Client: The target is the cyclin-dependent kinases regulatory subunit from Basidiomycota: MAPGKQPATLEELSERIIYSDRYSDDRFEYRHVILPKQMLKLIPKRYFASDDSGLLRILEEDEWRGIGITQSLGWEHFEVHAPEPHILLFRRPLPGSNANAKRQ

The starting design is a 76-residue minibinder: GEEEFERLAREVLELLRENPGRDKQEALYSAYFIARMRVRRDPERSRELVEELRRLAREHPEYTSRELAEAIARLR

This is the structural model for those sequences.
Amino acid sequence: MAPGKQPATLEELSERIIYSDRYSDDRFEYRHVILPKQMLKLIPKRYFASDDSGLLRILEEDEWRGIGITQSLGWEHFEVHAPEPHILLFRRPLPGSNANAKRQ
Amino acid sequence: GEEEFERLAREVLELLRENPGRDKQEALYSAYFIARMRVRRDPERSRELVEELRRLAREHPEYTSRELAEAIARLR
């Protein structure tokens, strides 16, 4: 007898998040994070672009941590991958690079 | 800078060769995103990189989703 299935929760789906290896240029290191596609249905509507495109907007740190993405400090969500909205692109300034420099 | 992006993309493709047990689809996405950043900066200098990425995707269809293959094909 097959057990009854409840819809997956954000907590359960967060265990299936895929975190890429890092890659870098001279200013930033980069990473992409792949959410399970089912997770998009559970993400609060306020995290999506207001134009009904089905795309996430750029999320703040507390927002992407709140959906279950776990990574160290300094990462920012910086670009939406329109063909596949469940893929989030992150970057972080390299140590000692000019990407952290403030205009003084 | 522009040559640094091209070098980074080749480094990712080389990592794919060195780590055969790694999730190759995820690594191919990394190579694609690097290539896309290069194409945005300098499409002419990115032609060799894009050709190399397309070759890798053709040689390894088991790593390639339909969406990823379509995205790679649309690179200029």
């Amino acid at each position: 007898m097959a057990p009854g299935k409840q819809p997956a929760t954000l907590e359960e789906l967060s265990e299936r998040i895929i975190y890429s290896d890092r890659y870098s240029d001279d200013r930033f290191e980069y990473r992409h994070v792949i959410l399970p596609k089912q997770m998009l249905k559970l993400i609060p509507k306020r995290y999506f672009a207001s134009d009904d495109s089905g795309l996430l907007r750029i999320l703040e740190e507390d927002e992407w941590r709140g959906i279950g993405i776990t990574q160290s400090l300094g990462w920012e969500h910086f670009e939406v991958h329109a063909p596949e909205p469940h893929i989030l692109l992150f970057r972080r300034p390299l140590p000692g690079s000019n990407a952290n420099a403030k205009r003084q | 800078g522009e040559e640094e992006f091209e070098r980074l993309a080749r480094e990712v493709l080389e990592l794919l060769r060195e780590n055969p047990g790694r999730d190759k689809q995820e690594a191919l996405y990394s190579a694609y995103f690097i290539a896309r950043m290069r194409v945005r900066r300098d499409p002419e200098r990115s032609r060799e990189l894009v050709e190399e990425l397309r070759r890798l995707a053709r040689e390894h269809p088991e790593y390639t989703s339909r969406e990823l293959a379509e995205a790679i094909a649309r690179l200029r």

How does it sit on the target?

Consultant: The predictions cannot place it with any confidence. All the structures and binding effects discussed here are computed rather than measured. Each candidate is built on, and compared with, the best design so far, which I call the reference.

Client: What does E26→N do, in the binder's second helix?

Consultant: It ranks better and becomes the reference. The binder now has a defined placement, with N26 resting against target I18 and hydrogen bonding to target H32. A short, neutral amide seems to suit this spot better than the longer, charged glutamate.

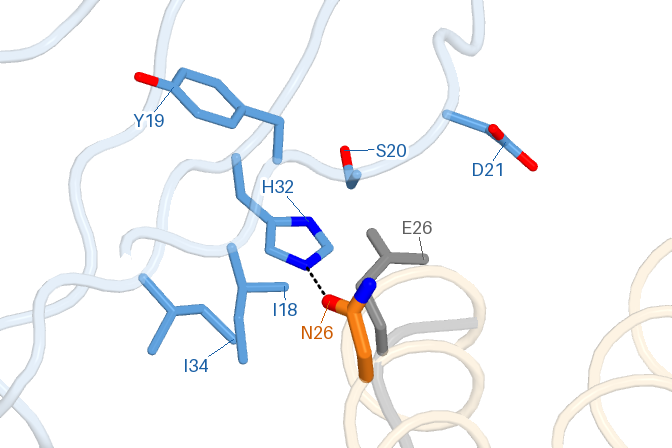
E26→N near target I18, S20 and H32, with the old side chain gray, the new one orange and target residues blue. Here and below, any dashes link polar atoms that lie close in one sampled model; the text goes by what most predictions agree on, which may be fewer bonds.

Client: And N26→M at the same position?

Consultant: That ranks far worse, so N26 stays. Its contacts with target I18 and H32 give way to a complex with no reliable arrangement. Methionine offers hydrophobic bulk, but probably cannot replace the amide's hydrogen bond.

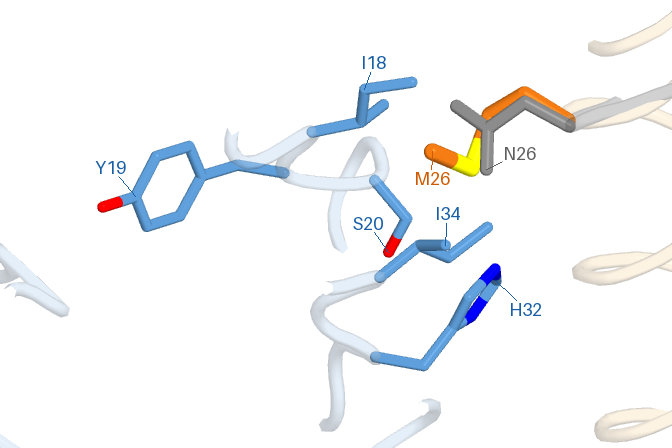
N26→M beside target I18, S20 and H32.

Client: What about L15→H in the first helix?

Consultant: The replacement is predicted to be neutral and is not kept. Neither side chain makes lasting contact with the target.

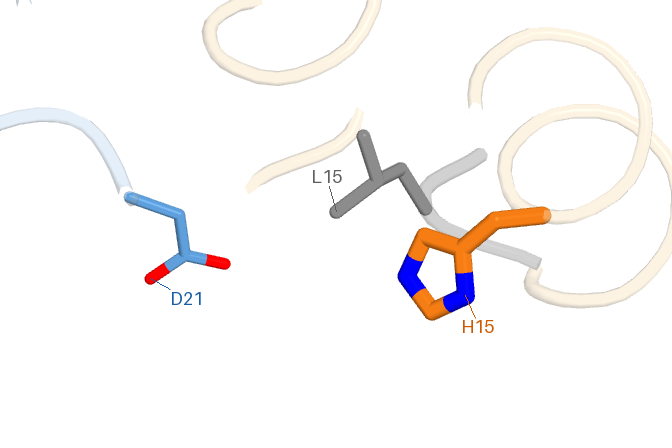
L15→H, with target D21.

Client: How does L8→Q fare, in that same helix?

Consultant: It is superior by the score and carries forward. Leucine has no stable partner, whereas glutamine lies against target Y23 and hydrogen bonds to the backbone of target S24. Binder F5 also gains contact with S24. The polar tip plausibly fastens the first helix to this target loop.

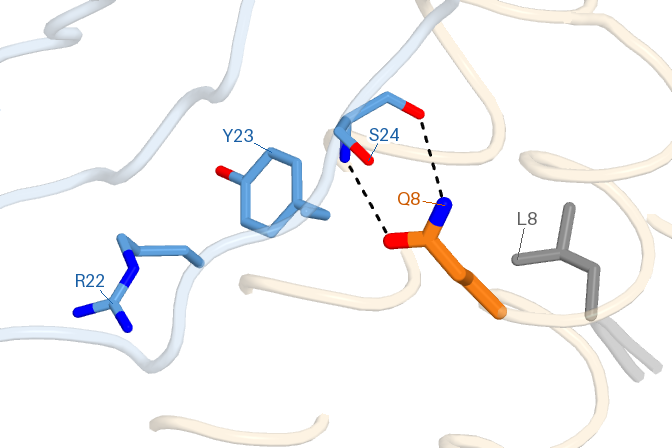
L8→Q beside target R22, Y23 and S24.

Client: What happens with F5→L + L13→I, both in the first helix?

Consultant: The pair is predicted to be beneficial, and both enter the reference. F5 touches target S24 and D25, while the smaller leucine touches only D25. Position 13 stays out of the interface either way. These contacts don't explain the gain, and neither replacement can be credited alone.

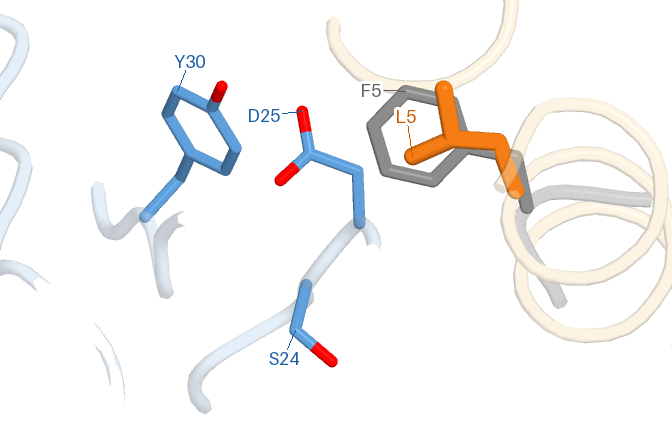
F5→L near target S24, D25 and Y30.

Client: And Q8→Y?

Consultant: This candidate ranks worse, so Q8 remains. Tyrosine still leans on target Y23, but hydrogen bonds to target D21 instead of the S24 backbone. Binder L5 picks up target Y23 and S24, while binder S30 loses Y23. I infer that the new contacts don't make up for glutamine's backbone bond.

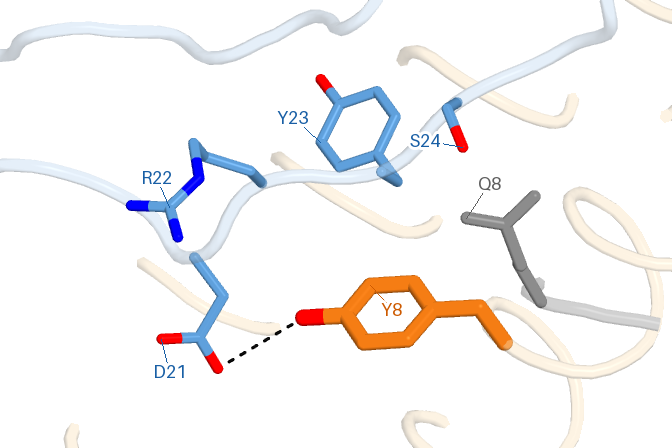
Q8→Y among target D21, Y23 and S24.

Client: Does P20→G, in a binder loop, matter?

Consultant: It ranks about level, and proline stays. Glycine allows more backbone freedom, but neither residue steadily engages the target.

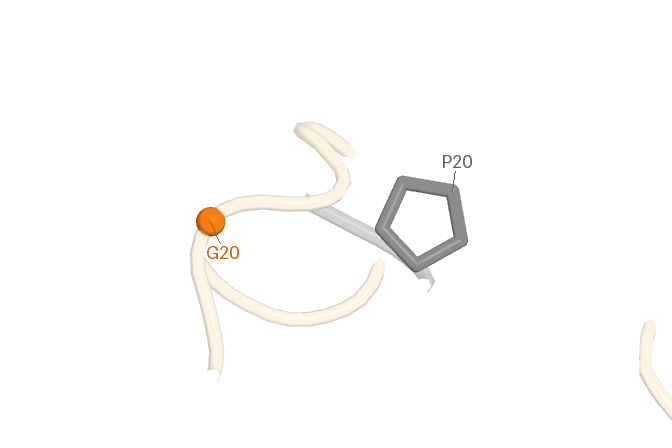
P20→G, with the old binder overlaid on the new pose and no target residue near enough to draw.

Client: What of L5→I?

Consultant: It is predicted to be harmless, though it isn't adopted. Isoleucine meets target D25 as leucine does, consistent with their similar size and aliphatic character.

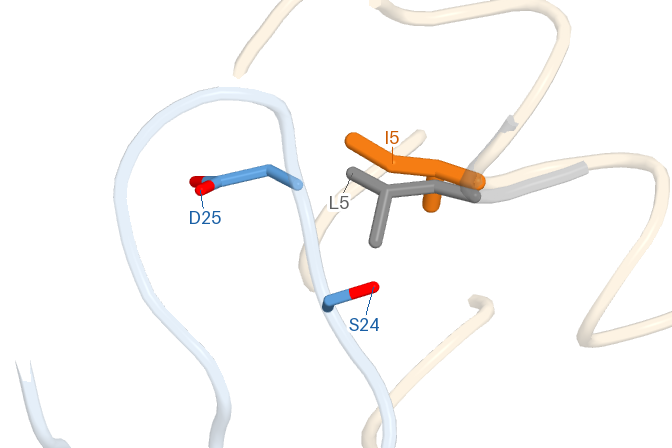
L5→I beside target S24 and D25.

Client: How about R36→L in the second helix?

Consultant: That is inferior by the score, and R36 is retained. Arginine forms a salt bridge with E79 on a target strand, whereas leucine finds no steady partner. Losing the charge pair apparently outweighs the new contacts of binder L5 with target S24 and binder Y32 with target H81.

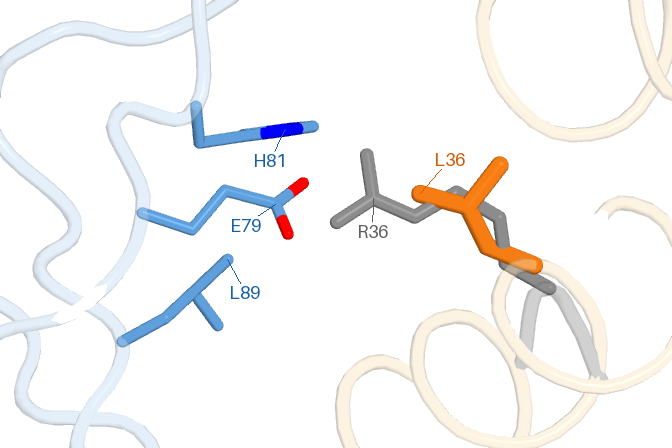
R36→L near target E79, H81 and L89.

Client: What does A27→N do in that helix?

Consultant: It is predicted to be helpful and joins the reference. Neither alanine nor asparagine holds a contact with the target, so the contacts leave this gain unexplained.

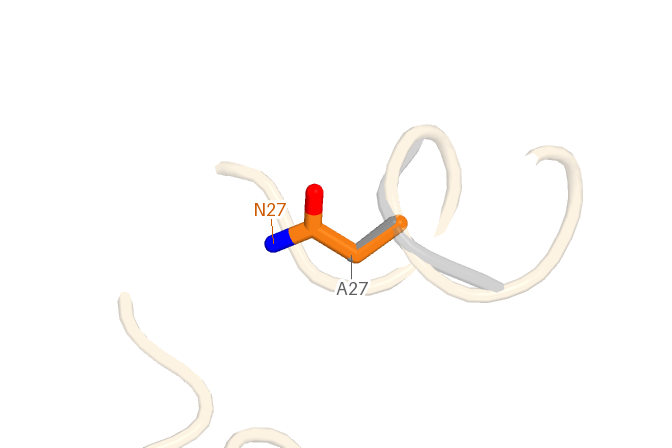
A27→N, with no target residue close enough to show.

Client: And Q8→I + Y29→I, spanning the first two helices?

Consultant: Together they rank far worse, and both are dropped. I8 only grazes target Y23 and S24, without the backbone hydrogen bond. Y29 nestles against target H32, I34, E84 and I87 and hydrogen bonds to E84, but I29 keeps just H32 and I87. Binder R41 also loses its hydrogen bond to target Y30, although binder S65 gains one to target E84 and binder E67 reaches target P83. Both replaced sites lose interactions, so I cannot divide the blame.

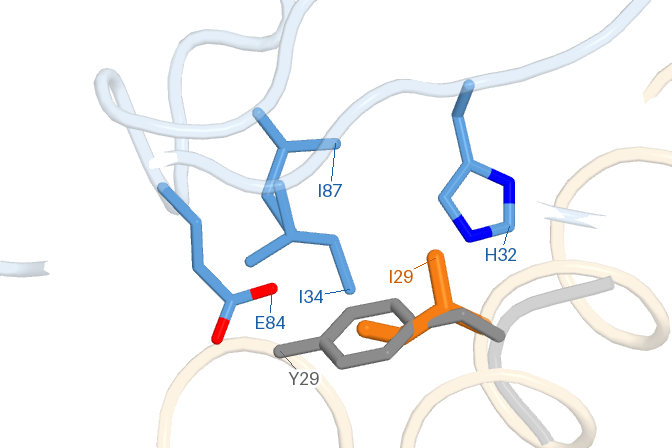
Y29→I among target H32, I34, E84 and I87.

Client: What about N26→D?

Consultant: It is predicted to be strongly deleterious, leaving N26 in place. Aspartate keeps target I18 but loses target S20, and its hydrogen bond to target H32 now involves backbone. A new bond from binder S65 to target E84 doesn't rescue it. With glutamate and methionine also inferior, the site appears to want a short, polar, uncharged residue.

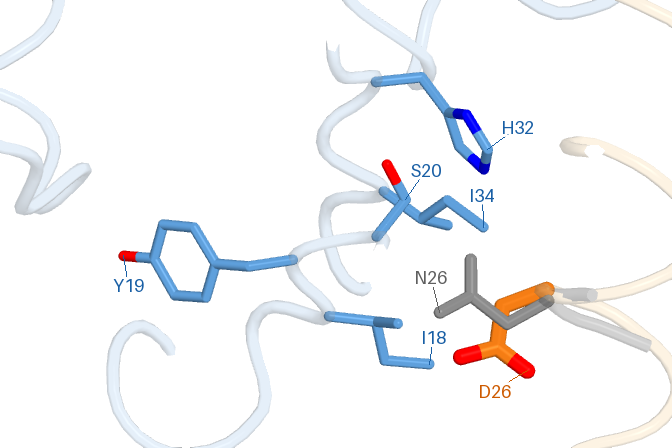
N26→D near target I18, S20 and H32.

Client: How does Y29→R compare?

Consultant: It is far inferior by the score, so tyrosine stays. Arginine makes a salt bridge with target E84 and still touches target H32 and I87, but not I34. A close approach between the negative charges of binder E67 and target E84 disappears, yet binder N26 loses target I18 and binder S30 loses target Y23. Better charge pairing seemingly cannot replace the ring's broad fit.

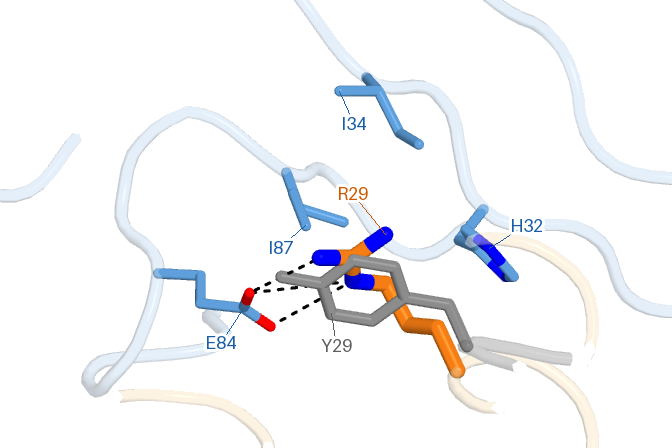
Y29→R among target H32, I34, E84 and I87.

Client: And Y29→R + S30→T, adding its neighbour?

Consultant: This candidate also ranks far worse than the reference and is set aside. R29 pairs with target E84 and touches I87, but lacks tyrosine's contacts with target H32 and I34. T30 meets target Y23 as serine does, while binder N26 loses target I18 and S20. Since arginine alone does poorly, it is the likelier cause.

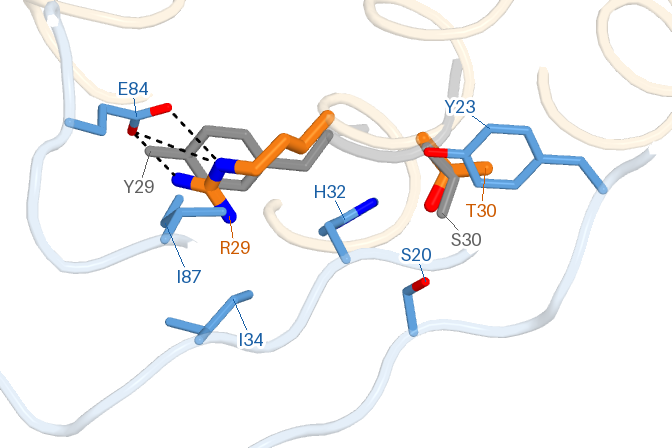
Y29→R + S30→T near target Y23, H32, E84 and I87.

Client: What does L5→H do?

Consultant: It is predicted to be very harmful, and leucine stays. Histidine loses the hold on target D25. Binder G1, Q8 and R41 also lose contacts with target D26, Y23 and Y30 respectively, though R41 gains a salt bridge with D26. The polar ring may unsettle how the first helix sits.

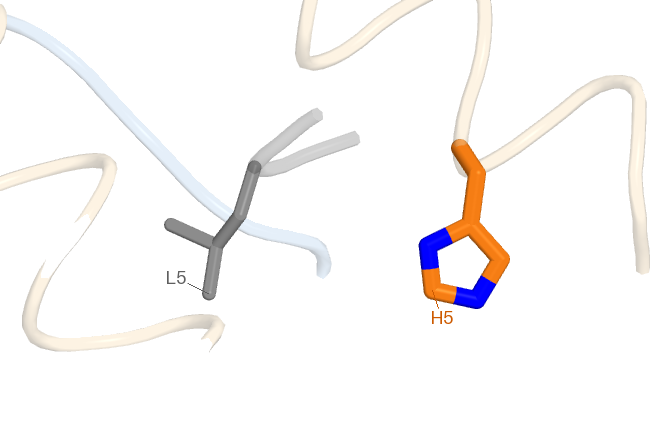
L5→H, with the old binder overlaid on the new pose and no target residue within drawing range.

Client: And L5→Y?

Consultant: It ranks far worse and is discarded. Tyrosine touches target S24 as well as D25, but the hydrogen bonds from binder G1 to target D26 and binder R41 to target Y30 vanish, with R41 again pairing with D26. Histidine causes the same shift, suggesting that rings fit here less well than leucine or isoleucine.

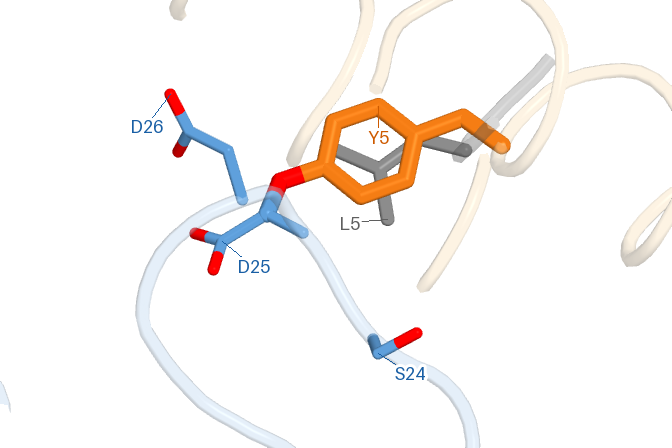
L5→Y beside target S24, D25 and D26.

Client: What about S30→T alone?

Consultant: The prediction is neutral, so serine remains. Both rest against target Y23, and the extra methyl seems tolerated. That supports arginine as the problem in the earlier pair.

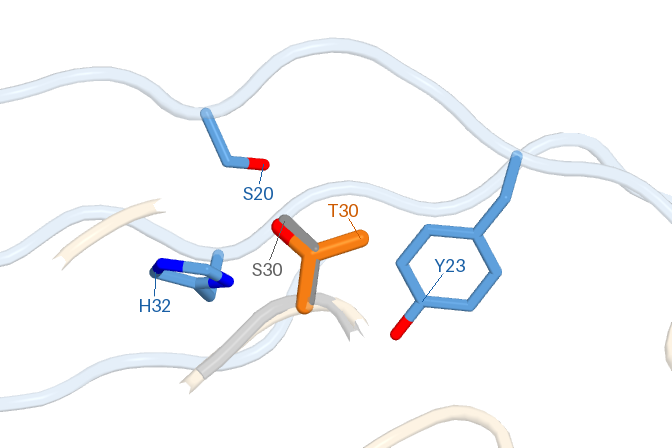
S30→T near target S20, Y23 and H32.

Client: How does P20→S fare?

Consultant: By the score it is about equal, and the reference is unchanged. Like proline and glycine, serine in this binder loop has no lasting target partner.

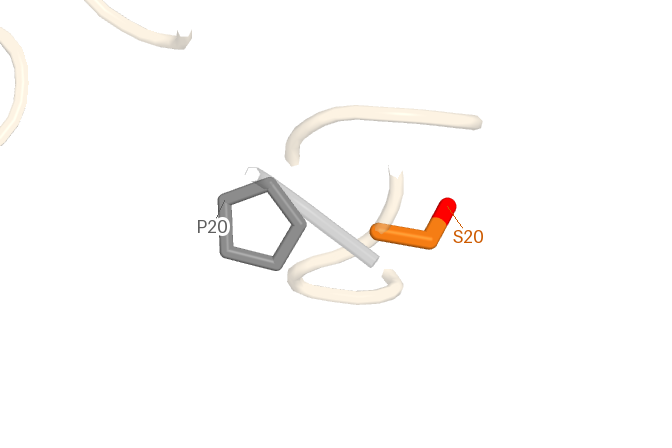
P20→S, with no target residue near enough to appear.

Client: And M37→L in the second helix?

Consultant: It is predicted to be harmless but is not carried forward. Both hydrophobic side chains lie against target Y23 and Y30. Binder R41 trades its hydrogen bond to Y30 for packing against target D25 and a salt bridge with target D26, and binder G1 loses its bond to D26. Similar shifts accompany L5→H and L5→Y, so they probably don't explain those large drops by themselves.

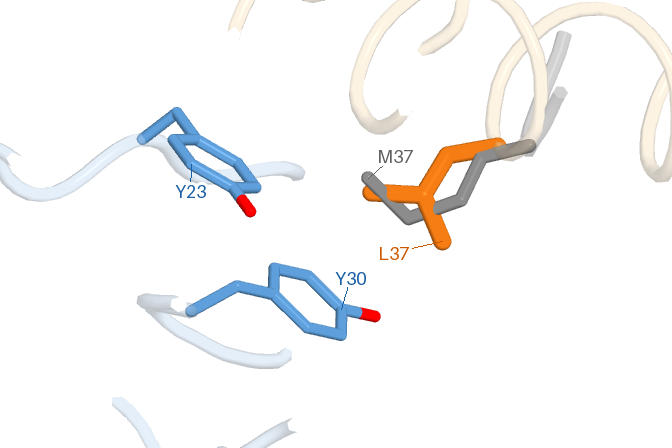
M37→L against target Y23 and Y30.

Client: Which design comes out best overall?

Consultant: The one carrying F5→L + L8→Q + L13→I + E26→N + A27→N: GEEELERQAREVIELLRENPGRDKQNNLYSAYFIARMRVRRDPERSRELVEELRRLAREHPEYTSRELAEAIARLR

It ranks far better than the start, and its predicted interface is confident. The second helix lies across the target's strands and adjoining loops, while the binder's N-terminus and first helix meet the target loop from Y23 to D26.

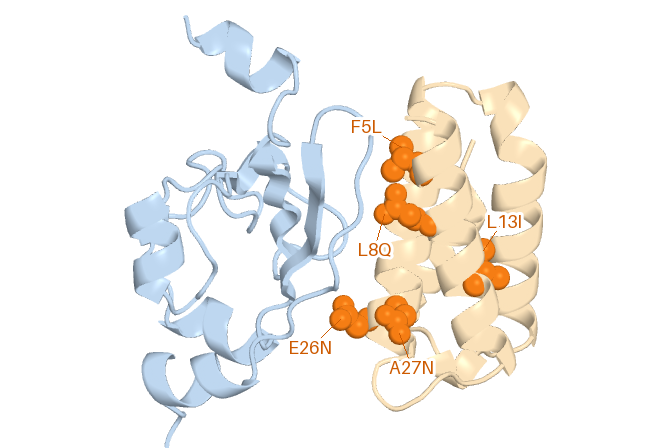
The final complex, with the target pale blue, the binder pale orange and side chains that differ from the start as orange spheres.

Client: So what does this target want from a binder?

Consultant: The predictions favor neutral amides at binder positions 26 and 8: asparagine to hydrogen bond with target H32, and glutamine to reach the target S24 backbone. They favor tyrosine at 29, covering target H32, I34 and I87 while bonding to E84, and arginine at 36 opposite target E79. Position 5 suits leucine or isoleucine, 30 serine or threonine, and 37 methionine or leucine. Asparagine at 27 helps for no evident reason.

The modelled interface also uses binder Y32, F33 and I34 for packing, and binder R40 and R41 for salt bridges with target E79 and D25, though no candidate tests them. Binder positions 15 and 20 seem indifferent to the replacements tried.

The predictions argue against an acid or methionine at 26, histidine or tyrosine at 5, losing the amide at 8 or the charge at 36, and giving up the ring at 29, even in exchange for a salt bridge.